Client: The target is an HpcH/HpaI aldolase/citrate lyase domain-containing protein from Roseobacteraceae, and the binder is a 63-residue minibinder.
Target sequence: MDFAILDQEHGSYGPDMLASLMAGFRNGRCQPIVRVPEIRRDAFLTPLELGAAGVLVPRVETADEARSIVDFCHYAPSGSRGVSTSRAHTRFSRVNPAEYLPQANAELLIGVQIETEAALGVLDDILSVEGIDMAFIGPSDLSVSCGISSKLTSPEMATHVDAILAACKRHGKFGALQTTDWESALALVPKGLNVISATTDLAALQHGMKAALGALNTLSSAN
Starting binder: SDLQEKIEDKLEELGYDATEFTIEYLGQTWTVRIIRDEDYPYILQIILENEDGDTLTIIIQNN
Every structure here is a model, and every verdict on binding rests on computed interface scores, not on experiment.

Client: The first design changes the binder's last strand, with the starting binder as the parent. Rate T55Y plus T57V: helps, hurts, or neutral?

Consultant: Helps, by prediction. In the parent, T55 only grazes target residues V189, L193 and N194. Y55 packs against the target's G14, P15, L18 and N194, and hydrogen-bonds to N194. V57 keeps the backbone pairing with N194 and I196 that T57 had, and adds packing on P15, L18 and V195. The likely reason is that larger or greasier side chains fill this surface better than threonine, though the two mutations aren't separated. Both carry forward.

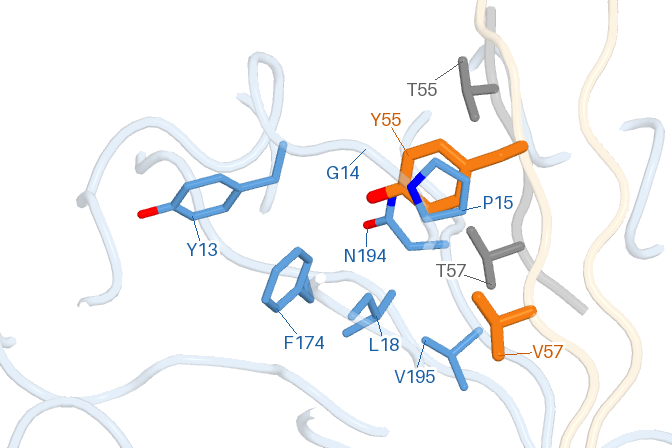
T55Y and T57V in close-up, with the old side chains gray, the new ones orange and target residues Y13, G14, P15, L18, F174, N194 and V195 blue. The close-ups each come from a single predicted structure, whose polar contacts are dashed; the text goes by what most predictions agree on, which may be fewer bonds.

Client: Next, two mutations in the binder's first helix. Does E8P with L11E reduce binding to the target?

Consultant: Yes, it is predicted to reduce it, and by a lot. In the parent, E8 just brushes L202 and L205 of the target, while L11 packs on L205. Neither P8 nor E11 holds a steady contact, and the whole binder sits differently. Proline fits poorly inside a helix, which may be part of the problem, but L11E also swaps a greasy contact for a charge. The parent stays.

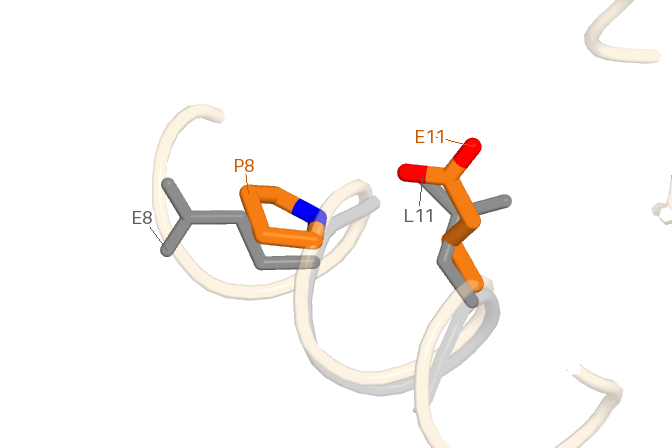
E8P and L11E, with the old binder laid onto the new pose and no target residue close enough to be drawn.

Client: Now Y25R on the first strand, with Y40G in a loop. What's that likely to do to binding?

Consultant: Likely enhance it, the predictions say. Y25 packs on the target's L186. R25 keeps that packing and adds a salt bridge with E183. Opposite charges meeting there are the probable benefit. Position 40 has no steady target contact before or after, so the contacts point to R25, though no variant isolates it. Both mutations join the parent, alongside Y55 and V57.

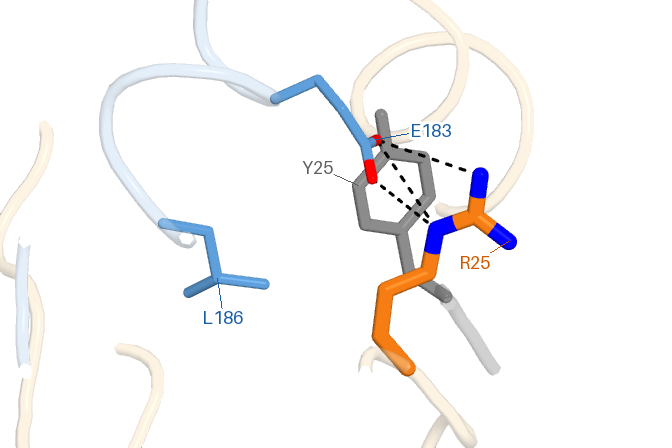
Y25R in close-up, with target residues E183 and L186.

Client: Back to the last strand. Indicate whether Y55T with V57I raises, lowers, or preserves binding to the target.

Consultant: Lowers it, with a large predicted drop. In the current parent, Y55 packs on P15, L18 and N194, and its side chain hydrogen-bonds to the backbone of Y13. T55 merely skims V189, L193 and N194. I57 keeps the backbone pairing and the contact with V195, but loses P15 and A19. The binder's R33 also loses its salt bridge with the target's D16. Threonine is probably too small to replace the tyrosine's contacts; how much I57 adds to the loss is unclear. The parent is unchanged.

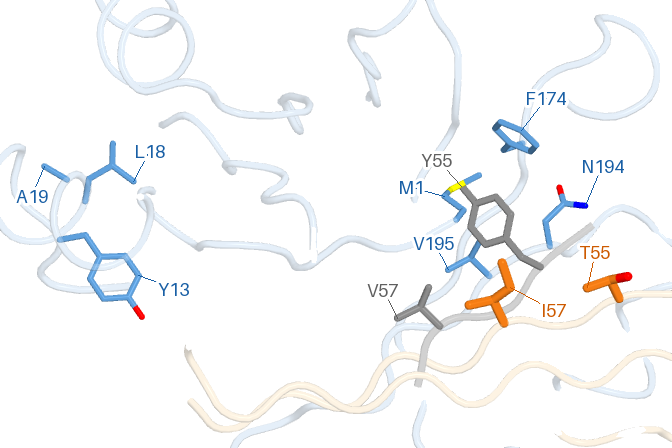
V57I and Y55T in close-up, with target residues M1, Y13, L18, A19, F174, N194 and V195.

Client: Would Q4E, in the first helix, together with Y55E help or hurt the interaction with the target?

Consultant: Hurt, and severely, as modelled. Q4 packs on the target's W182, and E4 has no steady contact. E55 drops the tyrosine's hydrogen bond and its packing, leaving light touches on V189, L193 and N194. The R33 salt bridge with D16 goes too. A charged glutamate is likely a poor substitute for an aromatic ring against P15 and L18, but the pair can't be untangled. The parent holds.

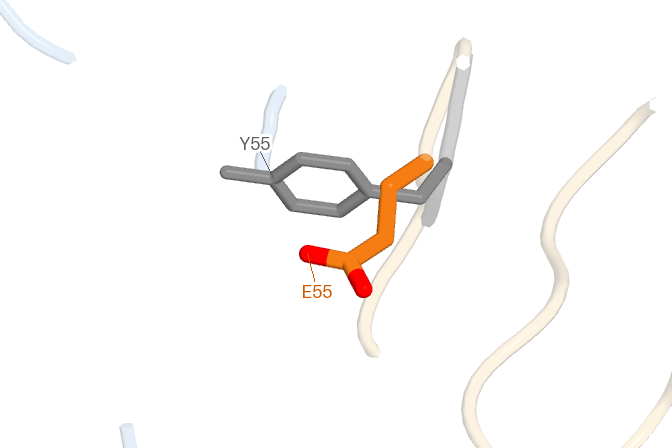
Y55E, with the old binder laid onto the new pose and no target residue close enough to be drawn.

Client: Rate R25M on the first strand with I59T on the last: helps, hurts, or neutral?

Consultant: Hurts, by a clear predicted margin. M25 still packs on E183 and L186, but the salt bridge with E183 is gone. T59 keeps its backbone hydrogen bonds with the target's I196 and A198, yet gives up the packing of I59 on A19 and M22. Losing a charge pair and a greasy contact together plausibly explains the drop, in unknown shares. The parent remains.

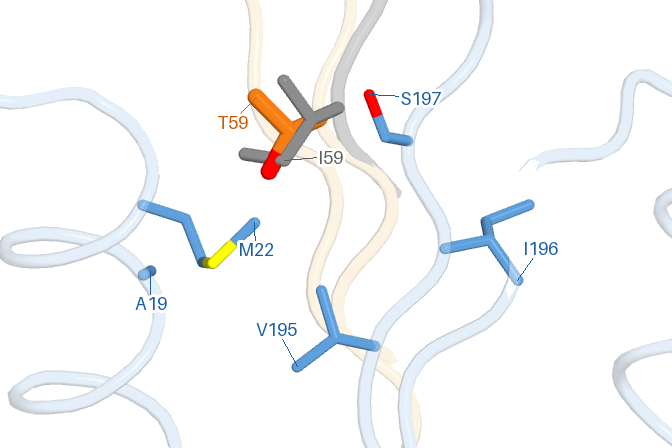
I59T in close-up, with target residues A19, M22, V195, I196 and S197.

Client: Does R25V with Y55E reduce binding to the target?

Consultant: Yes, a plain reduction is predicted. Like M25, V25 packs on E183 and L186 but can't form the salt bridge. E55 again loses the hydrogen bond to Y13 and the packing on P15 and L18. With R25 gone, the binder's D2 also comes close to E183, and two negative charges there probably repel. Which mutation costs more can't be told. The parent stands.

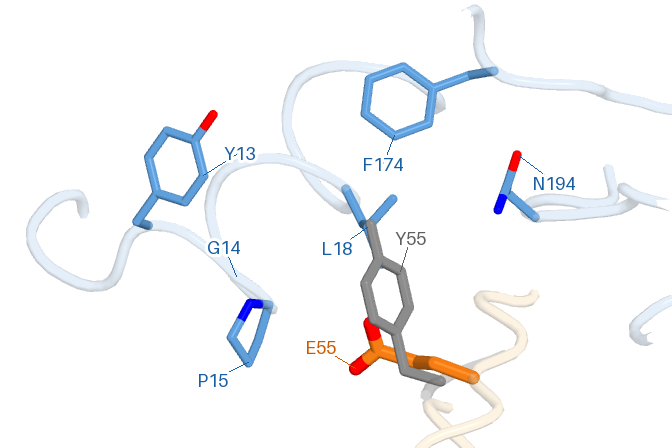
Y55E in close-up, with target residues Y13, G14, P15, L18, F174 and N194.

Client: What's L26N, in a loop, plus I58L on the last strand likely to do to binding?

Consultant: Likely diminish it, and heavily, in the model. L26 packs on the target's L186 and A187, while N26 has no steady contact. L58 still packs on W182 and I196, just as I58 does. The contacts therefore cast more suspicion on L26N, perhaps because a polar amide suits that greasy patch badly, but I58L isn't cleared. The parent is kept.

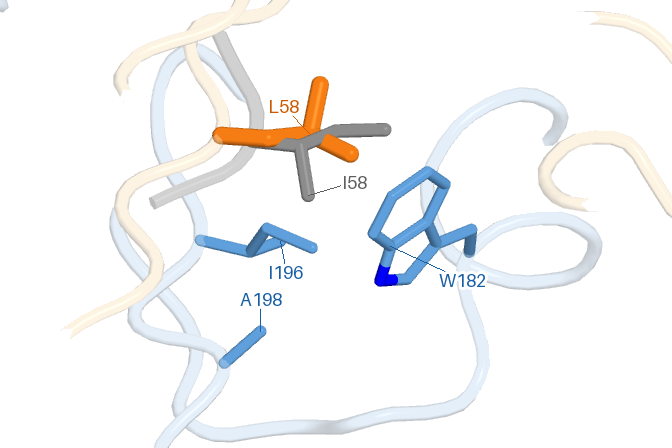
I58L in close-up, with target residues W182, I196 and A198.

Client: Indicate whether R33H on the second strand with Q45W on the third raises, lowers, or preserves binding to the target.

Consultant: Lowers it, with a large predicted loss. R33 forms a salt bridge with D16, and H33 makes no steady contact. W45 does pack, on M22 and A23 instead of the A19 that Q45 touches. Elsewhere, the binder's L3 loses its contacts with W182 and E183. Histidine carries positive charge less reliably than arginine, which may cost the D16 contact, while the bulk of W45 may have helped to shift the binder. The parent doesn't change.

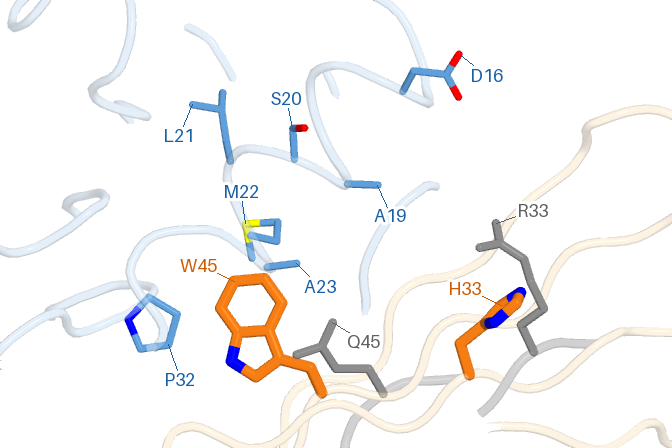
Q45W and R33H in close-up, with target residues D16, A19, S20, L21, M22, A23 and P32.

Client: Would E8F in the first helix and E49M on the third strand help or hurt the interaction with the target?

Consultant: Hurt, and badly, by prediction. Yet both new side chains gain packing: F8 on the target's W182, and M49 on P15, which E49 barely reaches. The binder shifts, and D37 and Q45 lose their contacts with F25 and A19. Those small losses don't really explain so large a drop. The parent is retained.

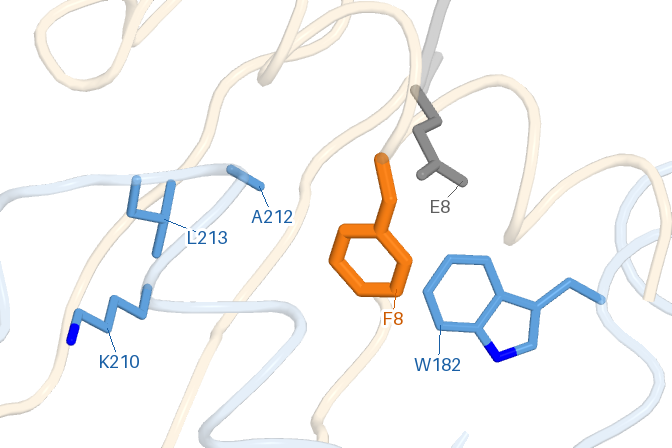
E8F in close-up, with target residues W182, K210, A212 and L213.

Client: Rate Q4E, this time with I60K on the last strand: helps, hurts, or neutral?

Consultant: Hurts, with a large predicted loss. In the parent, Q4 packs on W182, and I60 packs on W182 and T200. The model can't place this variant reliably against the target, so there are no new contacts to interpret. Swapping greasy I60 for charged lysine probably costs packing against W182, but Q4E may contribute as well. The parent stays put.

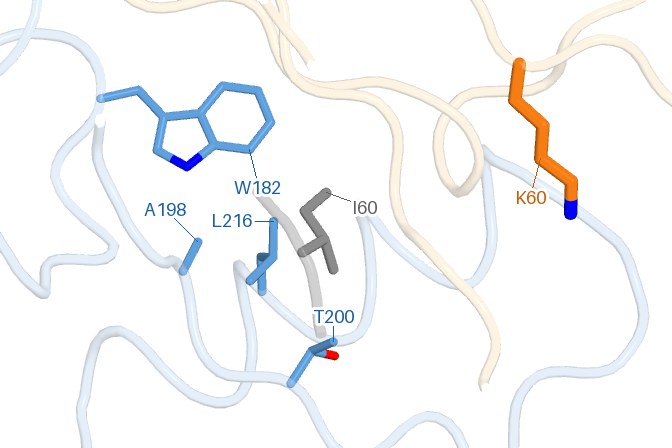
I60K, with the variant laid onto the earlier design's pose and target residues W182, A198, T200 and L216.

Client: Does D37W, in a loop, with L44F on the third strand reduce binding to the target?

Consultant: No, predicted binding holds about level. D37 packs on the target's F25; W37 does too, and adds A23. L44 barely meets M209, whereas F44 packs on both M209 and L205. The contacts don't show why this extra aromatic surface brings no predicted gain. With no improvement, neither mutation is carried forward.

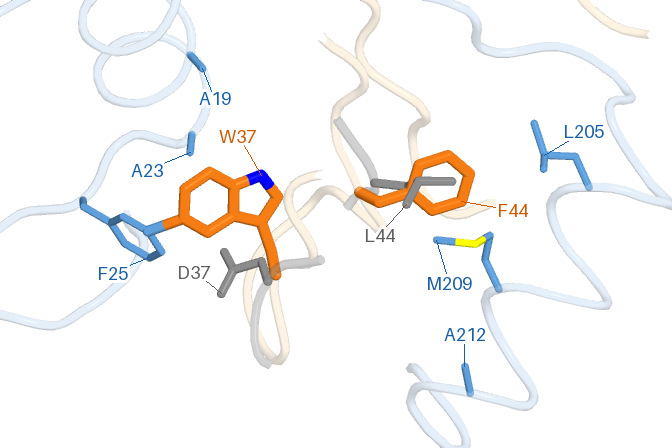
D37W and L44F in close-up, with target residues A19, A23, F25, L205, M209 and A212.

Client: What's S1T at the start of the chain, with I60V on the last strand, likely to do to binding?

Consultant: Likely nothing much, as computed. S1 and T1 both touch the target only lightly around E183. V60 keeps the packing on W182 and swaps T200 for M209. Valine is a little smaller than isoleucine but just as greasy, which probably lets it stand in. The parent is still the one to beat.

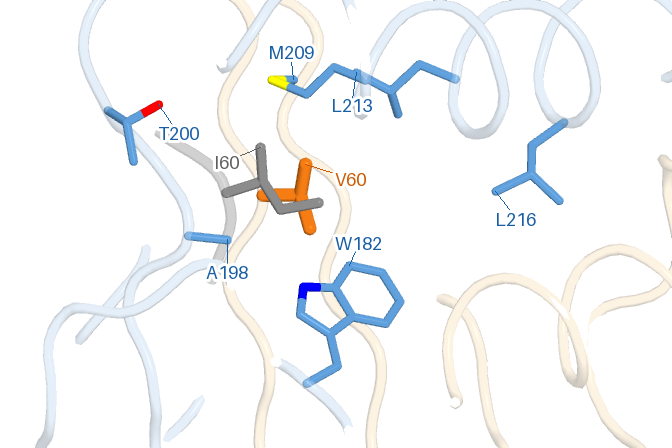
I60V in close-up, with target residues W182, A198, T200, M209, L213 and L216.

Client: Indicate whether R33E on the second strand with Y42S in a loop raises, lowers, or preserves binding to the target.

Consultant: Lowers it, with a steep predicted fall. E33 loses the salt bridge that R33 makes with D16, and S42 loses a faint touch on L202. Y55 also lets go of L18, and V57 of P15. Placing a negative charge where a positive one met D16 likely causes repulsion, though Y42S can't be ruled out. The parent is unaltered.

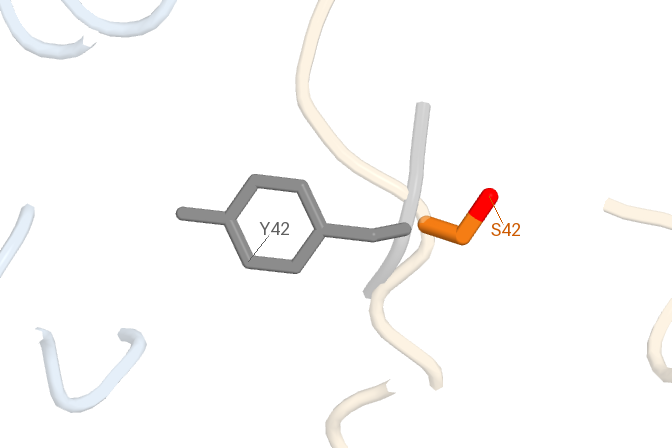
Y42S, with the old binder laid onto the new pose and no target residue close enough to be drawn.

Client: Would S1W with Y55W help or hurt the interaction with the target?

Consultant: Hurt, and strongly, in the predictions. W1 has no steady contact. W55 packs on F174 and N194, but misses P15, L18 and the hydrogen bond to Y13's backbone. V57 also loses V195. Tryptophan is aromatic too, but it is bulkier and lacks tyrosine's hydroxyl, so it probably can't take the same place. S1W may share the blame. The parent is not replaced.

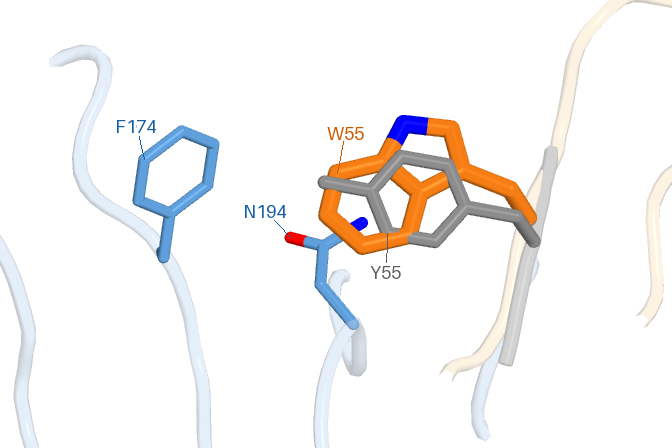
Y55W, with the old binder laid onto the new pose and target residues F174 and N194.

Client: So which design comes out best overall?

Consultant: The parent carrying T55Y, T57V, Y25R and Y40G, predicted to be far better than the starting binder.
Final binder: SDLQEKIEDKLEELGYDATEFTIERLGQTWTVRIIRDEDGPYILQIILENEDGDYLVIIIQNN

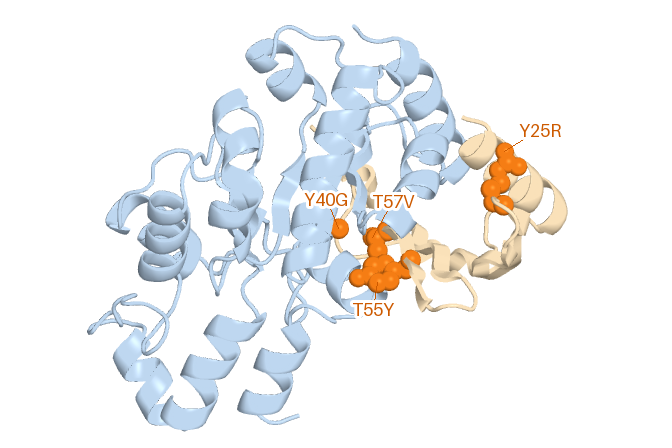
The whole final complex, with the target pale blue, the binder pale orange and the side chains that differ from the start as orange spheres.

Client: What does this target want from a binder?

Consultant: The predictions favor a last strand that pairs, backbone to backbone, with the target's N194, I196 and A198. On that strand, they favor tyrosine at 55, beside P15, L18 and N194: threonine, glutamate and tryptophan all come with losses, though always alongside a second mutation. Valine suits 57, and greasy side chains suit 59 and 60, where valine serves about as well as isoleucine.

Around that strand, they favor positive charge facing the target's acids: R25 toward E183 and R33 toward D16. Every replacement tried at either position sits in a weaker design. A greasy L26 against L186 and A187 and an uncharged Q4 against W182 also look worth keeping.

What to avoid, with less certainty because the mutations came in pairs, is proline or phenylalanine at 8, glutamate at 4 or 11, and tryptophan at 45. Extra contact alone is no guide either: F8 and W37 both gain packing, and neither design is predicted to bind better.